Researcher: The target is an archaeal ACT domain-containing protein, possibly just one domain of it: MTADSETKEIKITPVGLDEQRKPIKLRITMEDAPGSLAKIASTFGSLGISLMYGESVIIEKEKKAMWTVISPTPDISLDELEQKLKDEGDALNVEVVPL

The starting design is an 86-residue minibinder: SRERVKARLEGGVEAEVEYDPETNELLAKIKLPPGIKALLLVVVSDDEDQLRRFVENLRREGYEVLADRIEYNKVTGLYELSLIIR

Here is the predicted structure of the unmutated complex.
Amino acid sequence: MTADSETKEIKITPVGLDEQRKPIKLRITMEDAPGSLAKIASTFGSLGISLMYGESVIIEKEKKAMWTVISPTPDISLDELEQKLKDEGDALNVEVVPL
Amino acid sequence: SRERVKARLEGGVEAEVEYDPETNELLAKIKLPPGIKALLLVVVSDDEDQLRRFVENLRREGYEVLADRIEYNKVTGLYELSLIIR
Repeated sequence: MTADSETKEIKITPVGLDEQRKPIKLRITMEDAPGSLAKIASTFGSLGISLMYGESVIIEKEKKAMWTVISPTPDISLDELEQKLKDEGDALNVEVVPL
Repeated sequence: SRERVKARLEGGVEAEVEYDPETNELLAKIKLPPGIKALLLVVVSDDEDQLRRFVENLRREGYEVLADRIEYNKVTGLYELSLIIR
């Protein structure tokens, strides 16, 4: 089996054009446990941040997972976002990639 | 020879996406819904050159590419294209 059909994922979604709200991508490492994803997602919700894209993968079963999300640039600083994801969402690591 | 590719379409977006196995290219025809300023496309593939050509082919079709970034995800082993067009 080749991976051709499995690797051609395409998602298309409308976005606003705002120079101050350019999309950013975050890769968030978290525990692979029940409720971990919901806790991260709730942190975005409490900050009023709408997610445009999200996909999760297991890095190490029952230990680590990674959630890749795309969102508008938040009103708070990226350092504050990272800190809240770690403190309130229990994120193990947060990588931010500007688009 | 072209094959229809399934895409996740949000917000009333209409699109046809095809794969051409002779050129290993993804081809898309996308109609922006009225009132929509731009579209975010996320395309994932194990072939980085396929993603680069996808962006170039959209430009050839007349779409304005406002942002494009291809990034390797070492966790999945796949390339991820994040693309904004109008």

How does it sit?

Modeller: Every structure and effect on binding here is a model's prediction, with no assay behind it. Binder strands 1 and 4 form backbone hydrogen bonds along the target's Lys8 to Val15 stretch, while nonpolar side chains cover target Ile10, Ile12 and Pro14. On strands 5 and 6, binder Glu71 and Glu80 form salt bridges with target Lys25 and Arg27.

Researcher: The first candidate is Ala38Lys. Binder Ala38, on strand 4, shares a backbone hydrogen bond with target Val15 and touches target Leu17.

Modeller: The modelled interface deteriorates. The binder cannot be placed reliably, so there are no new contacts to explain why.

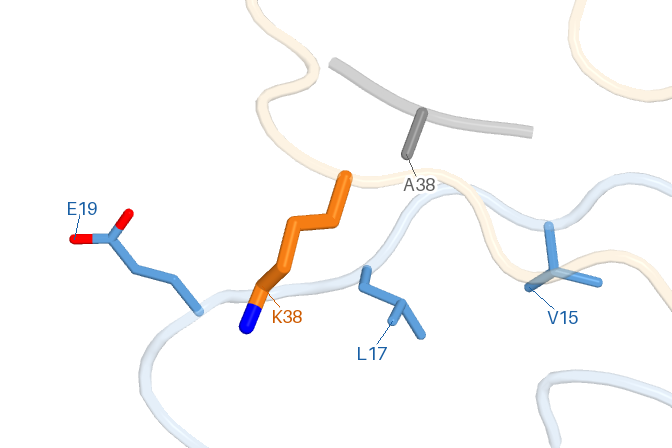
Ala38Lys, with the old side chain gray, the new one orange, and target Val15, Leu17 and Glu19 blue. These views use one predicted model apiece and draw its polar contacts as dashes; the discussion ignores those that don't recur across predictions.

Researcher: What about Ile36Arg, in a binder loop resting on target Pro14?

Modeller: The modelled interface is about the same, so the starting design stays. Arginine leaves the proline and only grazes target Leu17.

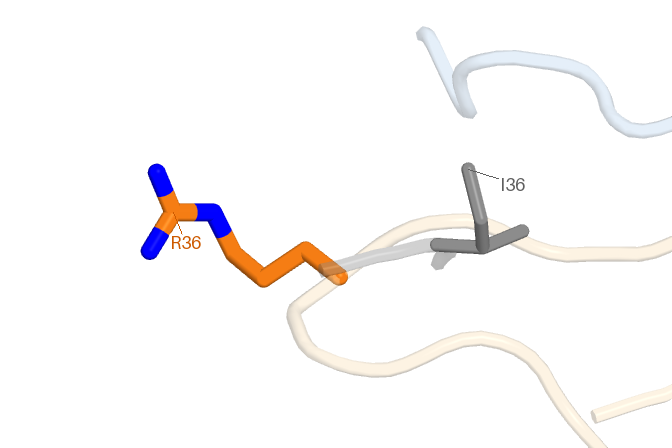
Ile36Arg, with the old binder laid onto the new pose.

Researcher: And Glu71Asp? Besides its salt bridges, binder Glu71 touches target Val97.

Modeller: The modelled interface improves greatly, and this becomes the working design. Aspartate keeps the same partners, so the contacts alone don't explain the gain. Being one methylene shorter, it may hold its charge against target Lys25 and Arg27 with a better fit.

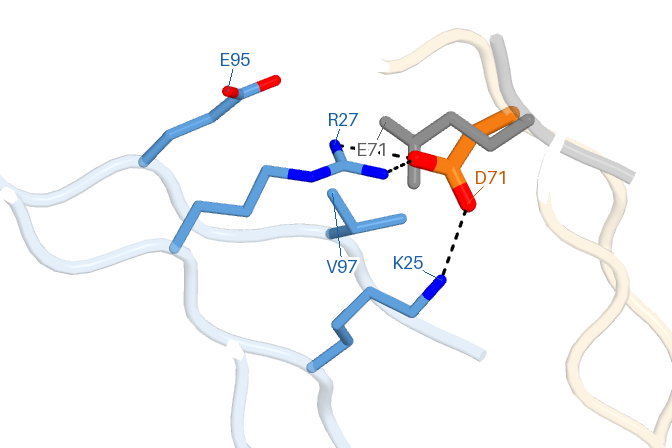
Glu71Asp with target Lys25, Arg27, Glu95 and Val97.

Researcher: Asp71Phe puts an aromatic ring at that salt-bridging position. What follows?

Modeller: A large deterioration of the modelled interface. Phenylalanine lies against target Arg27, but the salt bridges and the contact with target Val97 are gone. A bulky, uncharged ring probably suits this basic patch poorly.

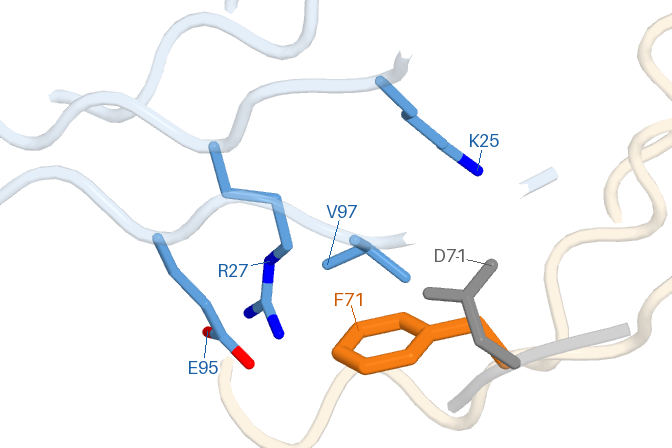
Asp71Phe with target Lys25, Arg27, Glu95 and Val97.

Researcher: Next is Leu9Ile+Leu41Val+Val44Ile. Both binder leucines, on strands 1 and 4, touch target Ile12. Binder Val44 pairs its backbone with target Lys8 and Glu9, and rests against the latter.

Modeller: The modelled interface improves, and all three join the working design. Binder Val41 still touches target Ile12, which binder Ile9 only brushes. Binder Ile44 keeps its hydrogen bonds and adds packing against target Lys8. These beta-branched residues may suit the strands, but no single substitution can take the credit.

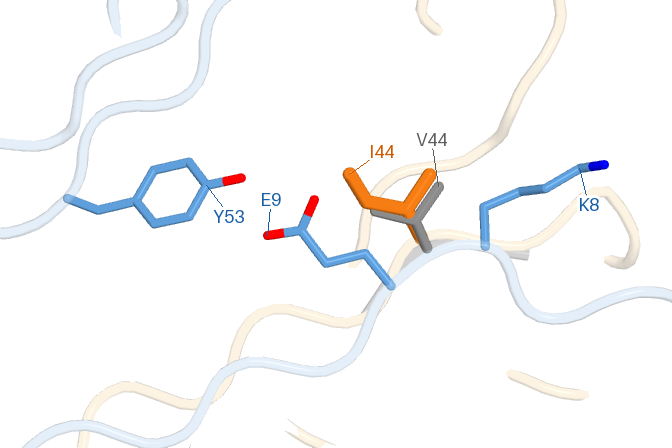
Val44Ile with target Lys8, Glu9 and Tyr53.

Researcher: How does Leu66Tyr fare? That strand 5 leucine touches target Leu17.

Modeller: The modelled interface deteriorates. Tyrosine meets target Lys22 instead, which suggests the nonpolar contact between the leucines is worth keeping.

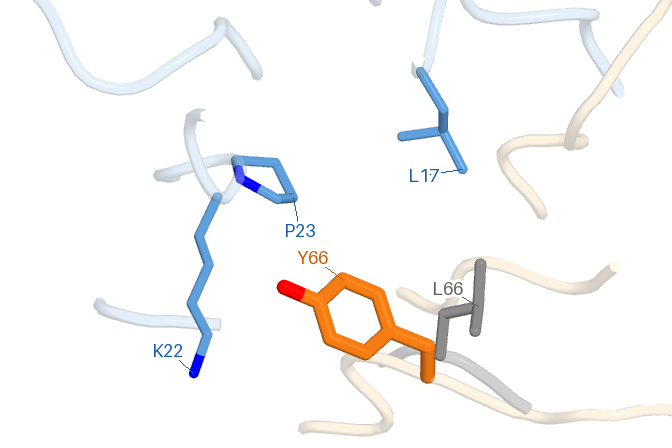
Leu66Tyr with target Leu17, Lys22 and Pro23.

Researcher: Asp71Glu lengthens the binder acid that pairs with target Lys25 and Arg27. What happens?

Modeller: The modelled interface deteriorates sharply. Glutamate still touches target Val97 but makes neither salt bridge here, consistent with a poorer fit for the longer chain.

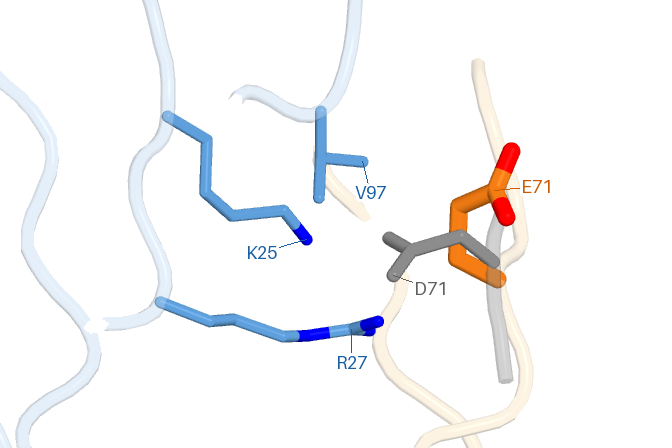
Asp71Glu with target Lys25, Arg27 and Val97.

Researcher: Consider Ala38Lys+Asp47His+Asp71Gln. Binder Ala38 meets target Val15 and Leu17, binder Asp47 lies in a loop without a steady partner, and binder Asp71 holds its salt bridges.

Modeller: Together they make the modelled interface deteriorate greatly. The lysine keeps the backbone bond to target Val15 but leaves target Leu17, and the histidine grazes target Glu6. The glutamine trades salt bridges for hydrogen bonds to target Lys25 and the backbone of target Pro98. Losing that charge may contribute, though the three effects cannot be separated.

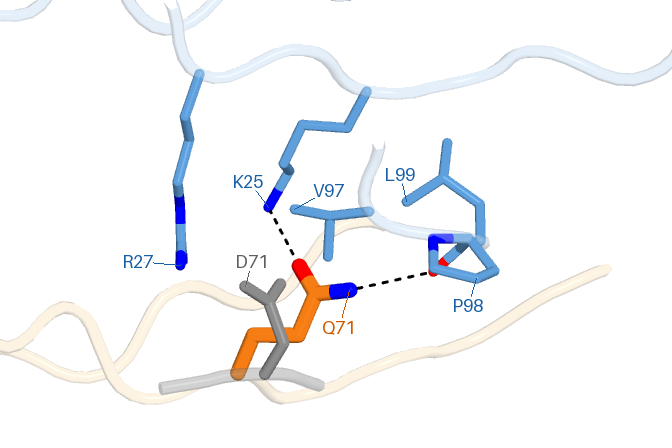
Asp71Gln with target Lys25, Arg27, Val97, Pro98 and Leu99.

Researcher: What of Ile36Val, at the loop contact with target Pro14?

Modeller: Little changes in the modelled interface, and isoleucine stays. The smaller valine still reaches the proline.

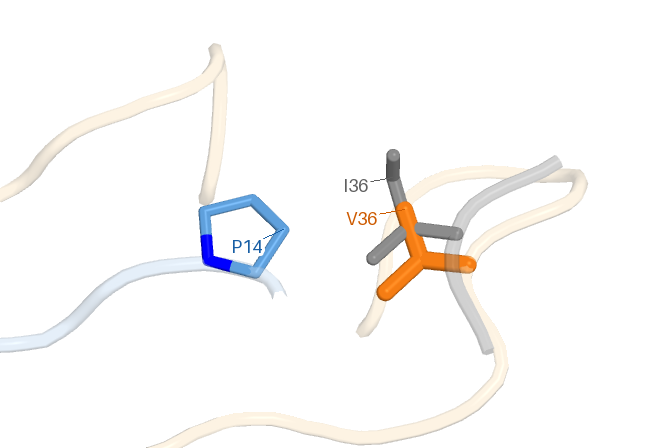
Ile36Val with target Pro14.

Researcher: And Asn24Ser? This strand 3 asparagine has no steady target contact.

Modeller: The modelled interface holds level, so the substitution is not kept. Serine finds no partner either.

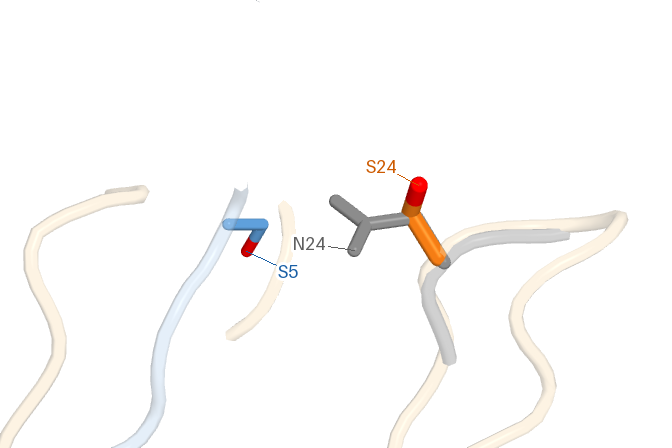
Asn24Ser with target Ser5.

Researcher: Leu58Lys is on binder helix 1, where the leucine also lacks a steady target contact.

Modeller: Here the modelled interface improves, and Lys58 enters the working design. The lysine has no lasting partner, but binder Val5 gains contacts with target Lys8 and Glu9, and binder Lys6 with target Glu9. Meanwhile, binder Ala7 leaves target Ile10, and binder Glu10 loses its salt bridge to target Lys11. The effect seems indirect, perhaps a repositioning of the binder's N-terminal segment.

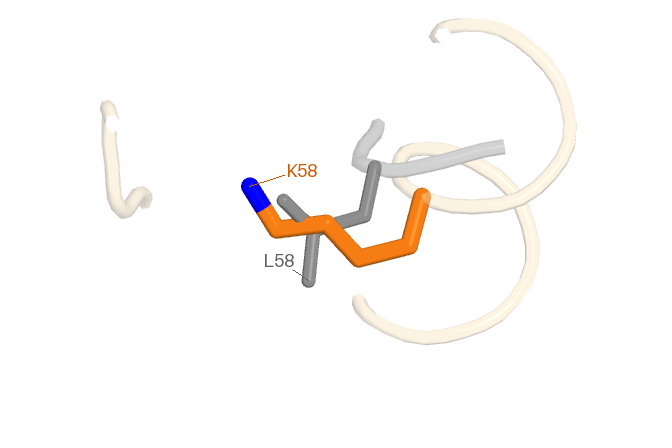
Leu58Lys on the binder.

Researcher: What does Glu10Gln do? That binder loop residue has a backbone bond to target Ile12, and both touches and hydrogen-bonds to target Thr13.

Modeller: It leaves the modelled interface much as it is, and is not adopted. Glutamine retains only the backbone bond, suggesting the threonine contacts add little.

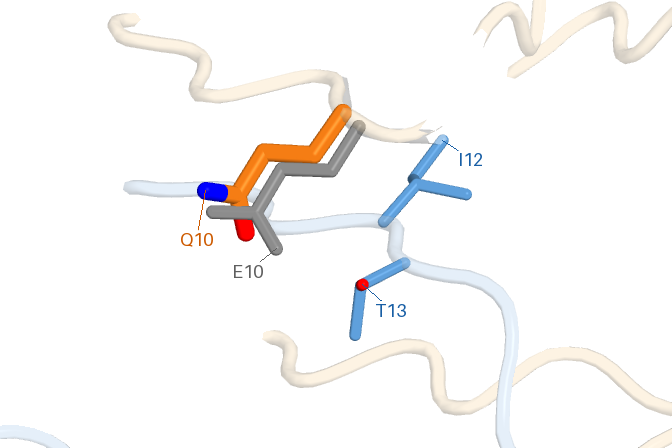
Glu10Gln with target Ile12 and Thr13.

Researcher: Now Leu39Trp+Arg69Leu+Tyr72Trp. On strand 4, binder Leu39 covers target Ile12 and Pro14. On strand 5, the arginine touches target Val97 and Leu99 and hydrogen-bonds to target Pro98's backbone, while the tyrosine skims target Arg27.

Modeller: The modelled interface deteriorates severely. Binder Trp39 covers target Thr13 and Pro14, leaving target Ile12. Binder Leu69 keeps the packing without the hydrogen bond, and binder Trp72 remains marginal. Crowding at the paired strands or the missing bond could be responsible, but neither is isolated.

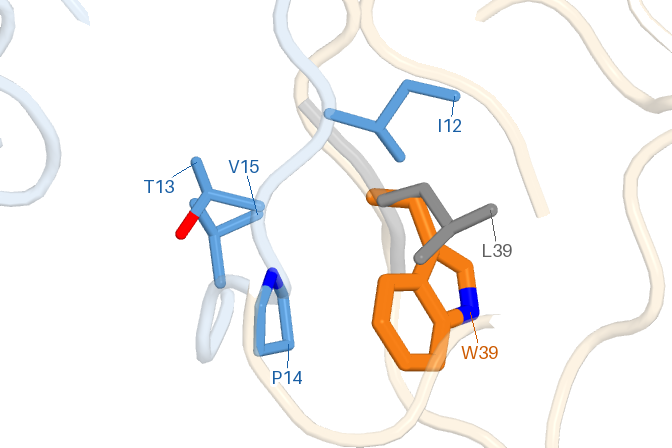
Leu39Trp with target Ile12, Thr13, Pro14 and Val15.

Researcher: And Arg69Glu alone, reversing the charge beside target Val97, Pro98 and Leu99?

Modeller: The deterioration of the modelled interface is large. Glutamate touches only target Leu99. Its side chain is shorter and cannot donate a hydrogen bond to a backbone carbonyl, which probably matters here.

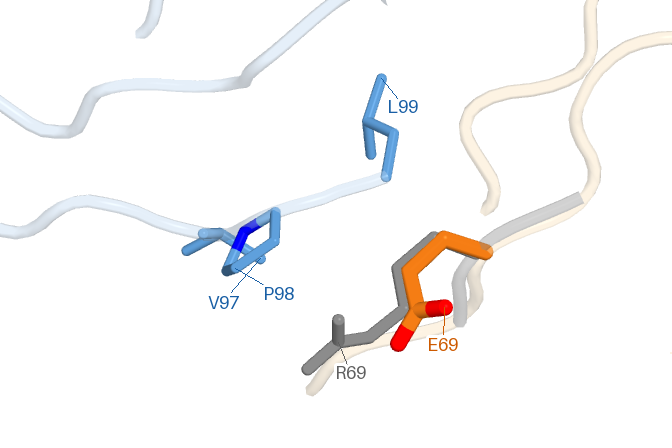
Arg69Glu with target Val97, Pro98 and Leu99.

Researcher: Asp71Glu comes up again, now with binder Lys58 present. The aspartate bridges to target Lys25 and Arg27, touches target Val97 and sits near the like charge of target Glu95.

Modeller: The modelled interface deteriorates greatly. This time glutamate keeps both salt bridges and the valine contact, so broken bridges cannot be the whole explanation. A subtler geometric preference for aspartate is plausible.

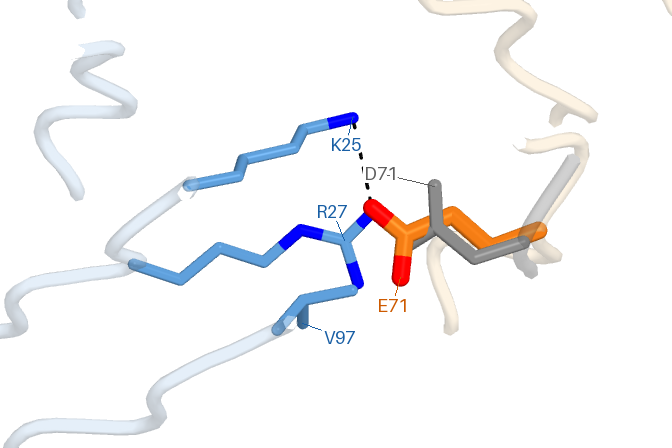
Asp71Glu with target Lys25, Arg27 and Val97.

Researcher: How about Val13Ile, in another binder loop touching target Pro14?

Modeller: The modelled interface is essentially unchanged, and valine stays. Isoleucine makes the same contact, its extra carbon apparently adding little.

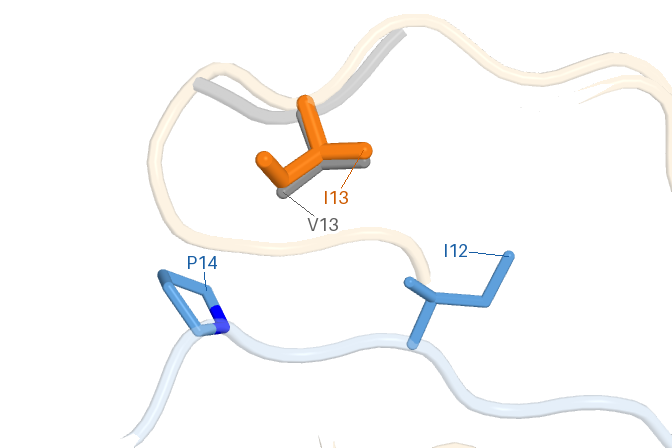
Val13Ile with target Ile12 and Pro14.

Researcher: And Ile36Leu, reshaping a side chain that rests on the same proline?

Modeller: No real change appears in the modelled interface, so the working design stands. Leucine also touches target Pro14. With arginine and valine tolerated too, this position seems permissive.

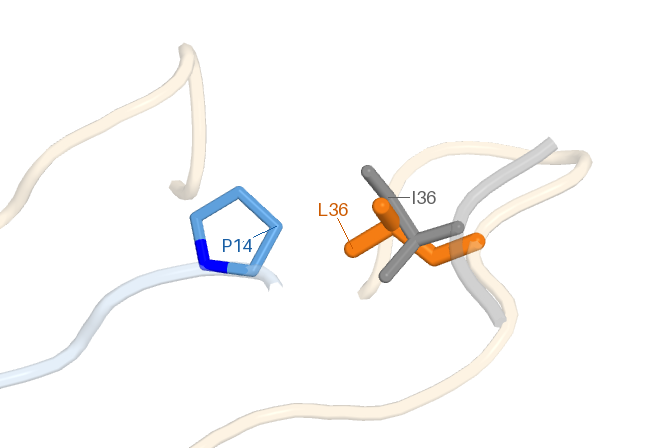
Ile36Leu with target Pro14.

Researcher: Which design comes out best overall?

Modeller: The one carrying Leu9Ile+Leu41Val+Val44Ile+Leu58Lys+Glu71Asp: SRERVKARIEGGVEAEVEYDPETNELLAKIKLPPGIKALLVVVISDDEDQLRRFVENKRREGYEVLADRIDYNKVTGLYELSLIIR

Its modelled interface improves greatly on the starting one and is predicted with confidence.

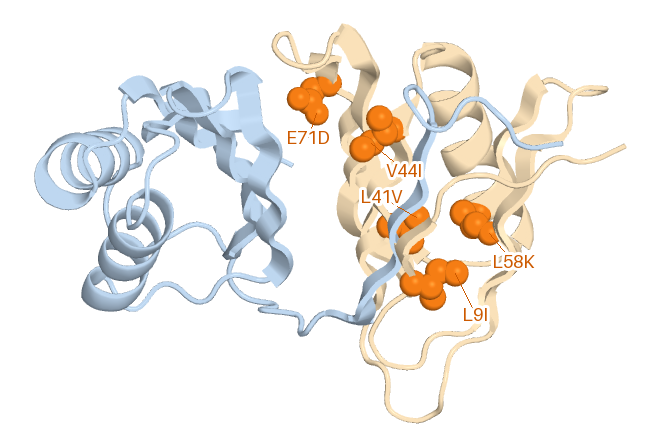
The final complex, with the target pale blue, the binder pale orange, and side chains that differ from the start as orange spheres.

Researcher: So what does this target want from a binder?

Modeller: The predictions favor backbone pairing along the target's Lys8 to Val15 strand, backed by modest nonpolar side chains around target Ile10, Ile12 and Pro14. Binder Ile9, Val41 and Ile44 are favored as a set, and binder Ala38 and Leu66 suit the area around target Leu17.

The clearest predicted preference is for a short acid, aspartate, at binder position 71, facing target Lys25 and Arg27 alongside binder Glu80. Binder position 69 favors arginine, a long hydrogen-bond donor that reaches target Pro98's backbone. Binder Lys58 is favored too, apparently indirectly, while positions 10, 13, 24 and 36 tolerate the substitutions tried.

In the binder, the predictions argue against glutamate or phenylalanine at 71, glutamate at 69, lysine at 38 and tyrosine at 66. Glutamine at 71, tryptophan at 39 and leucine at 69 also merit caution, though each appears only in combination.